Recognition of a DUF2199 domain protein by an antibody Fv

The starting design is an antibody Fv modelled against a DUF2199 domain-containing protein from Actinomycetes, where it sits across a helical stretch and the loop and strands beside it. Every structure and binding effect described here is computed, and however plausible, none has been measured. HC and LC denote the binder's heavy and light chains, and numbering runs sequentially along each chain shown.

Target sequence: MGYSTIAPDVWEPGFENDPDSMLSSDQCVIRGRHFFVRGLIEIPVIGSEDVFSWGVWVSLSKDNFARALELWNAEGREAEKPYFGWLSTELALYPESTTNLKTNAHTRPVGTRPFIELEPTDHPLAVEQRNGITHARVREIATAVLHPG

Starting design: VH: EVQLVESGGGLVQPGGSLRLSCAASGFTFSDFEMNWVRQAPGKGLEWVGEILNEGNGGTTHYAESVKGRFTISRDDSKNSLYLQMNSLKTEDTAVYYCARLSDSSDDDDDEDSRGFPWGQGTTVTVSS VL: DIVMTQTPLSLSVTPGQPASISCKSSQSYDGKLLRFFFNWVLQKPGQSPQRLIYEASKRSSGVPDRFSGSGSGTDFTLKISRVEAEDVGVYYCMQWLLGTTFGQGTKLEIK

The light chain supplies most of the nonpolar contact. LC Tyr29, Leu33, Phe37, Trp96 and Leu97 cover a helical face that includes target Phe65, Ala66, Leu69 and Trp72, while LC Arg35 and Phe36 reach the loop around target Asp20. The heavy chain meets the polar side, with HC Ser102, Asn56 and His61 hydrogen-bonding to target Asp63, Asn64 and Arg67, respectively. Both chains engage target Lys62, through salt bridges from HC Asp103 and LC Glu55. This design is the first baseline.

Variant 1. HC N56Q lengthens a CDR-H2 asparagine that rests against target Asn64 and hydrogen-bonds to it. The variant ranks lower than the baseline. No reliable pose emerges, but since the amide is retained, the extra methylene plausibly carries it past its partner.

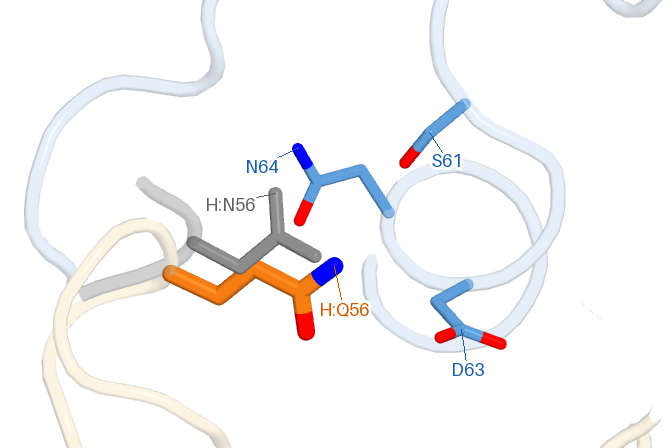
HC N56Q near target Ser61, Asp63 and Asn64, with the old side chain in gray, the new one in orange and target residues in blue. Here and below, any dashes link polar atoms that lie close in one sampled model; some don't hold up in repeat predictions, and the text doesn't count them.

Variant 2. HC D108S removes a charge from CDR-H3, at an aspartate with no lasting target contact. Predicted affinity decreases. The variant's placement is uncertain, and direct contacts do not explain the loss.

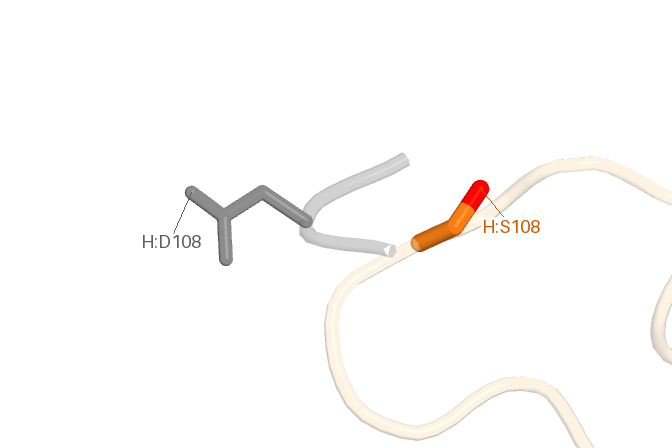
HC D108S, with no target residue close enough to be drawn.

Variant 3. HC D103M replaces the CDR-H3 aspartate that forms a salt bridge with target Lys62. The change is predicted to be severely damaging, and the Fv has no well-defined position on the target. A long, nonpolar side chain probably suits this charged spot poorly, since it offers little hydrogen bonding in place of the lost ion pair.

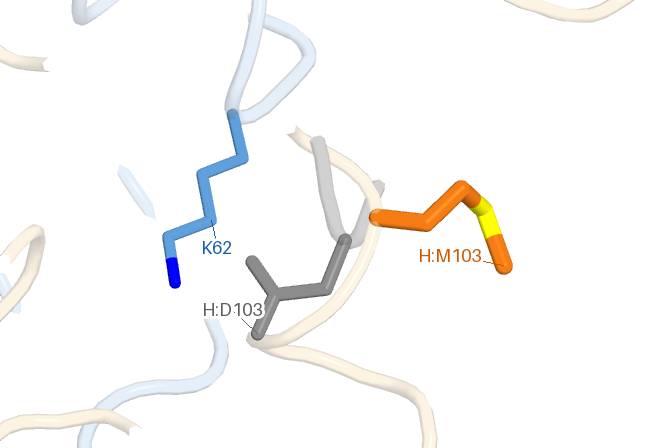
HC D103M beside target Lys62.

Variant 4. HC D103N is combined with LC R35T/L97M. HC Asp103 pairs with target Lys62, LC Arg35 binds target Asp20 and the Pro19 backbone, and LC Leu97 lies on target Ala66 and Leu69. The variant comes out far behind in the prediction and gives no dependable structure. Removing the charges from salt bridges on both chains may contribute, but the effects cannot be separated.

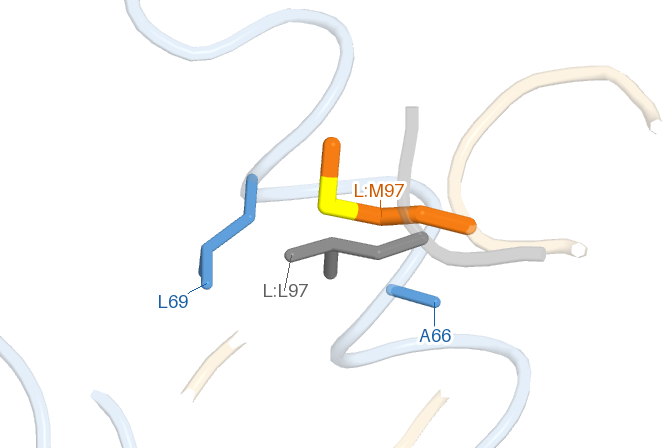
LC L97M, laid onto the earlier design's pose, with target Ala66 and Leu69.

Variant 5. LC W96Y exchanges aromatic rings in CDR-L3, where the tryptophan lies against target Lys62, Asp63 and Ala66. Predicted affinity decreases sharply, and the new contacts cannot be assigned. Alanine leaves room on a helix surface for a broad ring, and tyrosine likely covers that space less well than tryptophan does.

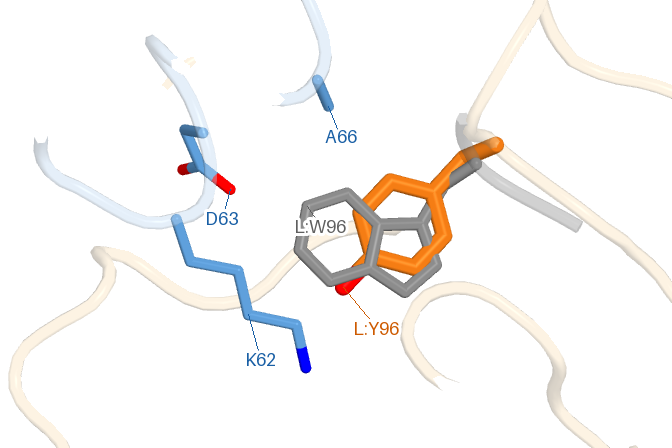
LC W96Y with target Lys62, Asp63 and Ala66.

Variant 6. HC N56Q/D110S accompanies LC F36L/W96T. HC Asn56 bonds to target Asn64, while HC Asp110 has no regular partner. LC Phe36 touches target Asp20, Met22, Val29 and Gly32, and LC Trp96 covers the helix. This combination ranks far lower, with no trustworthy pose. Variants 1 and 5 cast suspicion on the changes at HC 56 and LC 96, and the other two cannot be judged from this result.

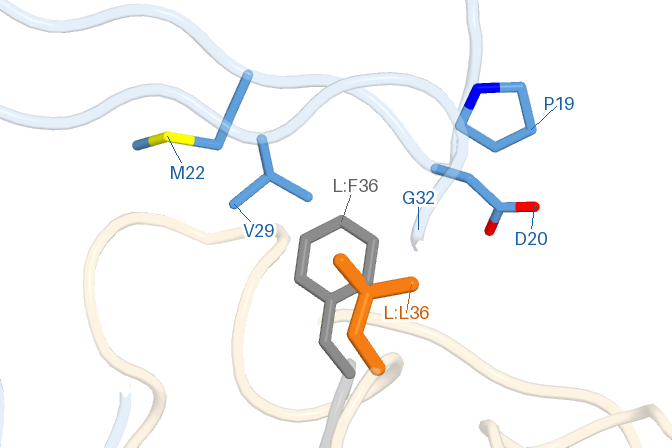
LC F36L among target Pro19, Asp20, Met22, Val29 and Gly32.

Variant 7. LC L33V shortens a CDR-L1 leucine nestled among target Met22, Phe65 and Leu69. It is predicted to be highly damaging. The model settles on no clear arrangement, but valine, which branches closer to the backbone, probably cannot reach far enough into this hydrophobic patch.

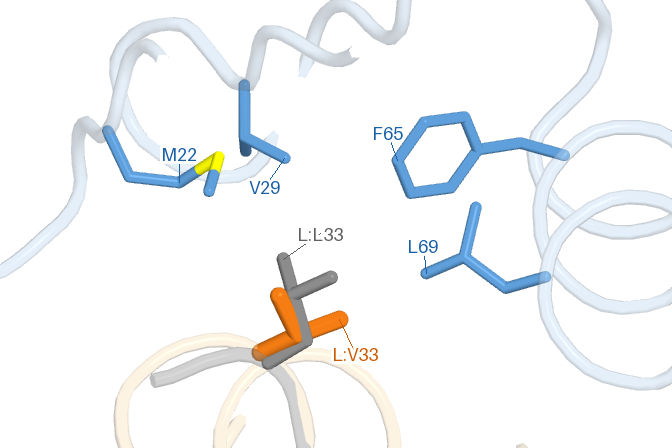
LC L33V with target Met22, Val29, Phe65 and Leu69.

Variant 8. HC S105T/D106N is paired with LC R35K. In CDR-H3, Ser105 grazes target Arg33, Phe35 and Lys62, and Asp106 rests on target Ser61. LC Arg35 holds target Asp20 and the Pro19 backbone. The variant comes out ahead in the prediction and becomes the baseline. LC Lys35 keeps the backbone hydrogen bond, though the salt bridge is absent from this model. HC Thr105 has no persistent contact, and HC Asn106 only brushes target Trp86. The gains appear nearby, where HC Ser104 now hydrogen-bonds to target Asp63 and HC Asp108 leans on target Arg33. This suggests a resettling of CDR-H3, although no single change can be credited.

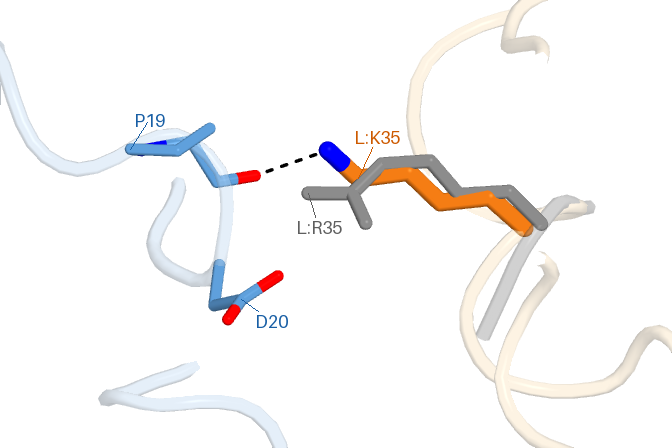
LC R35K beside target Pro19 and Asp20.

Variant 9. HC N56R/S102G/N106V alters Asn56, now hydrogen-bonded to target Ser61 and Asn64, along with Ser102, bonded to target Asp63, and Asn106, at the edge of target Trp86. Predicted affinity decreases greatly, and no convincing complex results. Lost hydrogen bonds, a bulky arginine and a loop loosened by glycine are all possible causes.

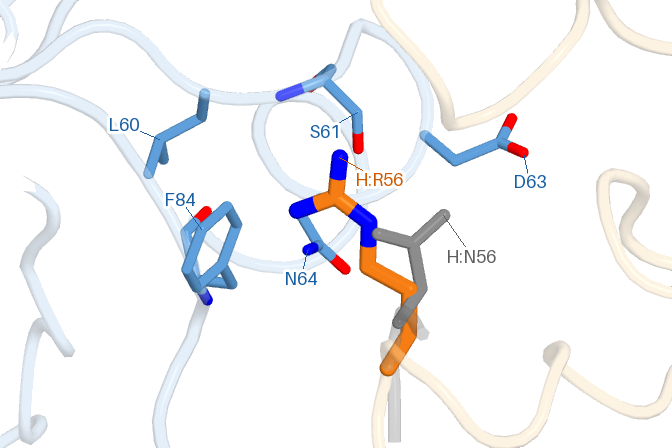
HC N56R, laid onto the earlier design's pose, with target Leu60, Ser61, Asp63, Asn64 and Phe84.

Variant 10. HC E33W/G55S joins LC F36L/L97G. HC Glu33, in CDR-H1, sits near the like charge of target Asp63, and HC Gly55 skims target Phe84. LC Phe36 contacts target Asp20, Val29 and Gly32, and LC Leu97 contacts target Ala66 and Leu69. The variant ranks higher, and all four changes pass into the baseline. HC Trp33 lies against target Asp63 and Arg67, while HC Ser55 lightly meets target Lys81 and Pro82. LC Leu36 retains contact with target Val29 and the backbone hydrogen bond to target Lys62, but LC Gly97 scarcely reaches the helix. Elsewhere, LC Lys32 gains a bond to the backbone of target Ser21, and CDR-H2 gives up some contacts. Exchanging charge repulsion for aromatic packing at HC 33 is an attractive explanation, though that change is not tested alone.

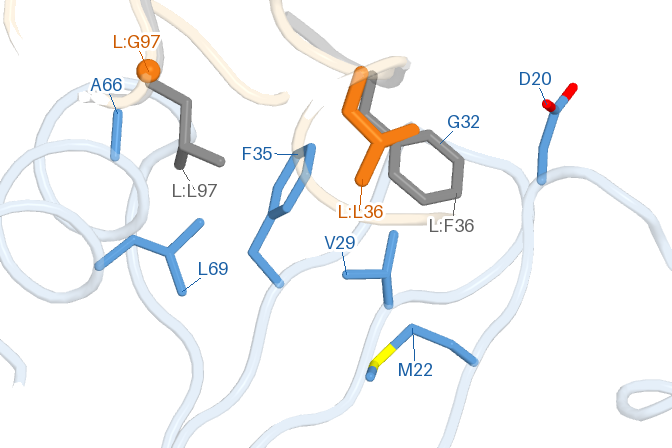
LC F36L/L97G with target Asp20, Met22, Val29, Gly32, Phe35, Ala66 and Leu69.

Variant 11. HC S55D places a carboxylate where serine makes glancing contact with target Lys81 and Pro82. It comes out behind in the prediction. The aspartate finds no stable partner despite the nearby lysine, and the contacts offer little further explanation.

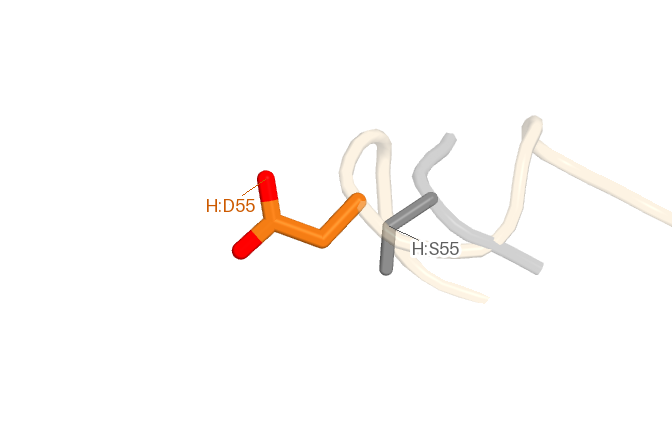
HC S55D, with no target residue near enough to be shown.

Variant 12. HC D103T replaces the aspartate that lies against target Lys62 and pairs with its charge. The change is predicted to be advantageous and is carried forward. HC Thr103 hydrogen-bonds to target Asp63 through both backbone and side chain, HC Glu111 takes up a salt bridge with target Lys62, and LC Trp96 regains contact with target Asp63. HC Ser102 loses its bond to target Asp63 and HC Asp108 its salt bridge to target Arg33, but HC Arg114 no longer sits near that arginine's like charge. Set beside variant 3, this suggests that the position needs a short, hydrogen-bonding side chain more than a charge, at least in this version of the loop.

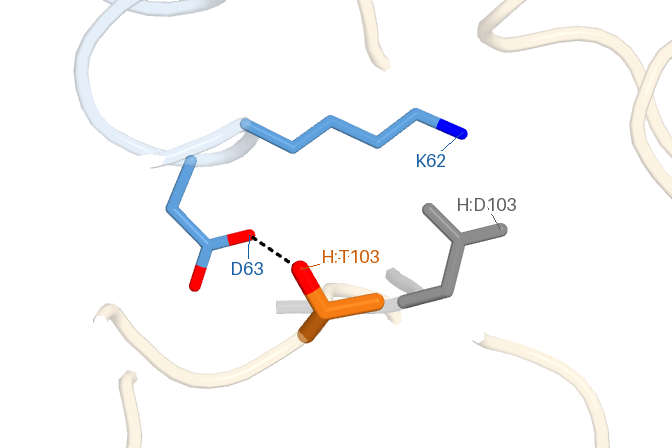
HC D103T with target Lys62 and Asp63.

Variant 13. HC G57W/T103Y comes with LC L98I. HC Gly57 just reaches target Lys81, HC Thr103 bonds to target Asp63, and LC Leu98 rests on target Leu69. The variant ranks far below the baseline and cannot be placed with confidence. A bulky tyrosine at HC 103 would conflict with the inferred preference there, though either companion change may also matter.

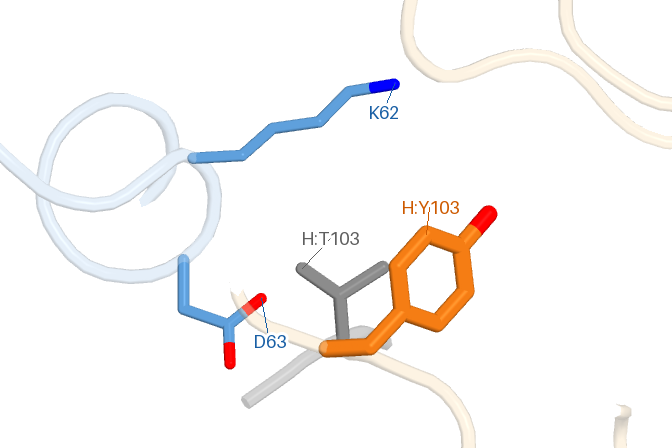
HC T103Y with target Lys62 and Asp63.

Variant 14. HC G57S/D112E is made together with LC W96T/G99K. LC Trp96 spans target Lys62, Asp63 and Ala66. HC Gly57 and LC Gly99 have only marginal contact with target Lys81 and Glu70, respectively, and HC Asp112 has none that persists. The set is predicted to be strongly damaging, and its binding geometry is unresolved. Loss of the indole is the likeliest cause, given variant 5, but is not isolated here.

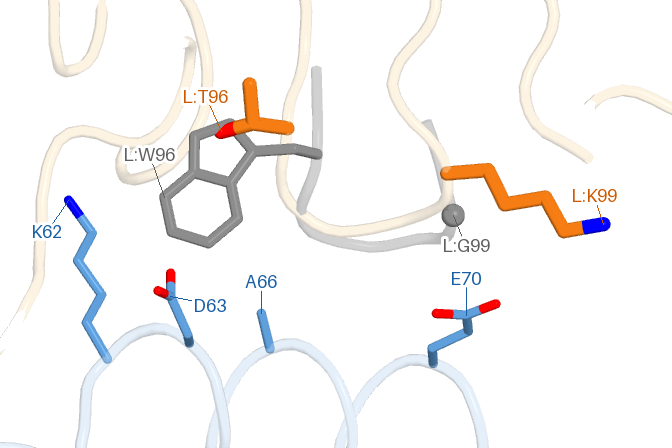
LC W96T/G99K with target Lys62, Asp63, Ala66 and Glu70.

Variant 15. HC L52R introduces a positive charge at a CDR-H2 leucine that grazes target Arg67. The change is predicted to be tolerated, ranking about level with the baseline, and is not kept. HC Arg52 forms a salt bridge with target Glu80 but also lies against the like-charged target Arg67, which gains bonds from HC Glu50 and the LC Trp96 backbone and loses its bond to HC His61. The LC Gly99 backbone also bonds to target Glu70. The gains and costs appear to cancel.

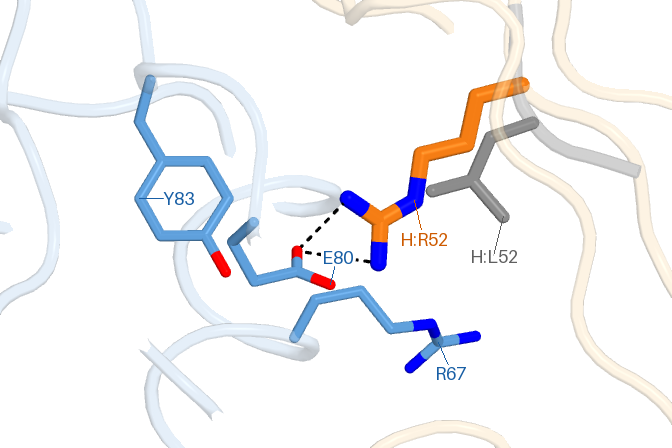
HC L52R with target Arg67, Glu80 and Tyr83.

Variant 16. HC D107H replaces a CDR-H3 aspartate in faint contact with target Arg33. Predicted affinity decreases. The histidine makes no consistent contact, so a loose attraction between the acidic loop and that arginine may have been weakened.

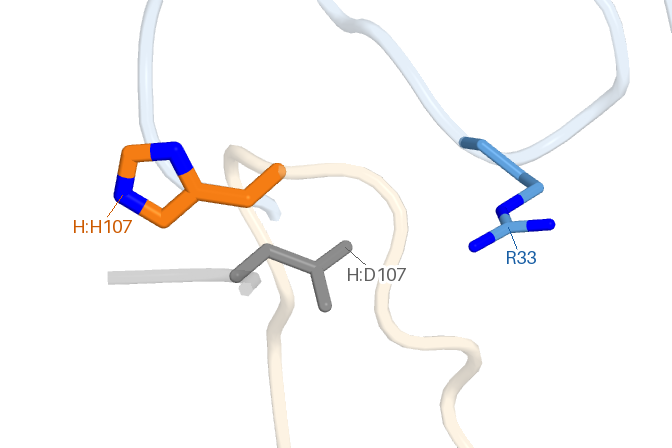
HC D107H near target Arg33.

Variant 17. HC W33K/E54D is combined with LC F37T/L98Y. HC Trp33 covers target Asp63 and Arg67, and HC Glu54 brushes target Lys81. LC Phe37 sits on target Lys62, Phe65 and Ala66, and LC Leu98 on target Leu69. The variant comes out far behind in the prediction, without a credible pose. Stripping aromatic rings from the helix is a reasonable explanation, though the share of each change is unknown.

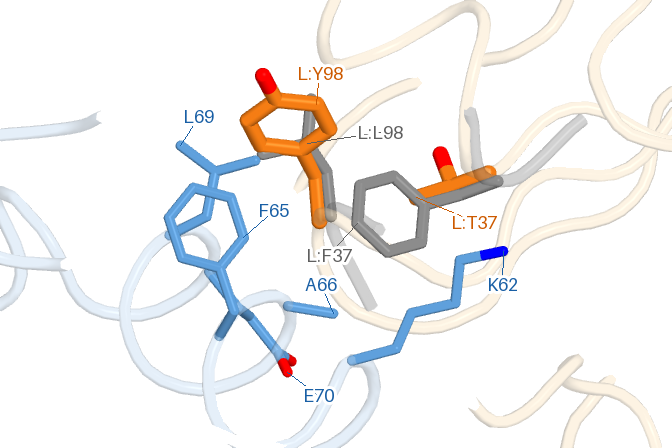
LC F37T/L98Y with target Lys62, Phe65, Ala66, Leu69 and Glu70.

The best design overall is variant 12, which carries HC E33W/G55S/D103T/S105T/D106N and LC R35K/F36L/L97G. It ranks far higher than the start, and its interface is predicted with moderate confidence.

Final design: VH: EVQLVESGGGLVQPGGSLRLSCAASGFTFSDFWMNWVRQAPGKGLEWVGEILNESNGGTTHYAESVKGRFTISRDDSKNSLYLQMNSLKTEDTAVYYCARLSTSTNDDDDEDSRGFPWGQGTTVTVSS VL: DIVMTQTPLSLSVTPGQPASISCKSSQSYDGKLLKLFFNWVLQKPGQSPQRLIYEASKRSSGVPDRFSGSGSGTDFTLKISRVEAEDVGVYYCMQWGLGTTFGQGTKLEIK

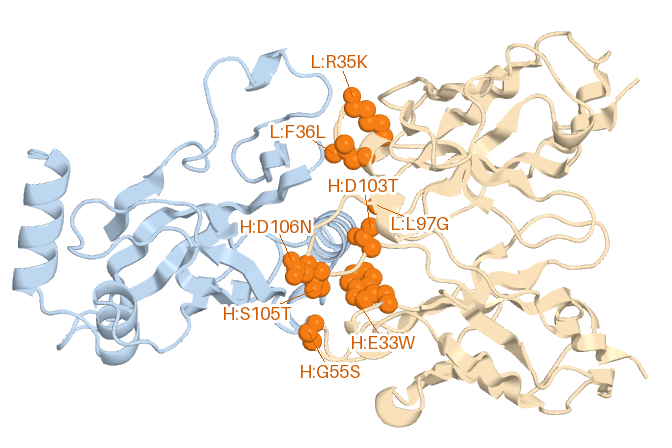
The whole final complex, with the target in pale blue, the binder in pale orange and side chains that differ from the start as orange spheres.

Against this target, the predictions favor closely fitted hydrophobic cover over the helical face and the neighboring Met22. The clearest preferences are tryptophan at LC 96 and leucine at LC 33, where even conservative replacements rank far lower. LC Tyr29, Phe37 and Leu98 complete the cover. Smaller residues are accommodated at LC 36 and 97, at least in the company of HC Trp33 and Ser55.

Around this core, the predictions favor neutral partners for target Asp63, namely a short hydrogen-bonding threonine at HC 103 and, less certainly, tryptophan in place of an acid at HC 33. Target Lys62 keeps acidic partners in LC Glu55 and HC Glu111. The short amide of HC Asn56 suits target Asn64, HC His61 bonds to target Arg67, and lysines at LC 32 and 35 engage the acidic target loop from Asp18 to Ser21.

The predictions argue against shrinking LC 33 or 96, lengthening HC 56, placing a long or bulky residue at HC 103, and adding an acid at HC 55. They also favor keeping HC Asp107 and Asp108, even though these make little direct contact in the final model.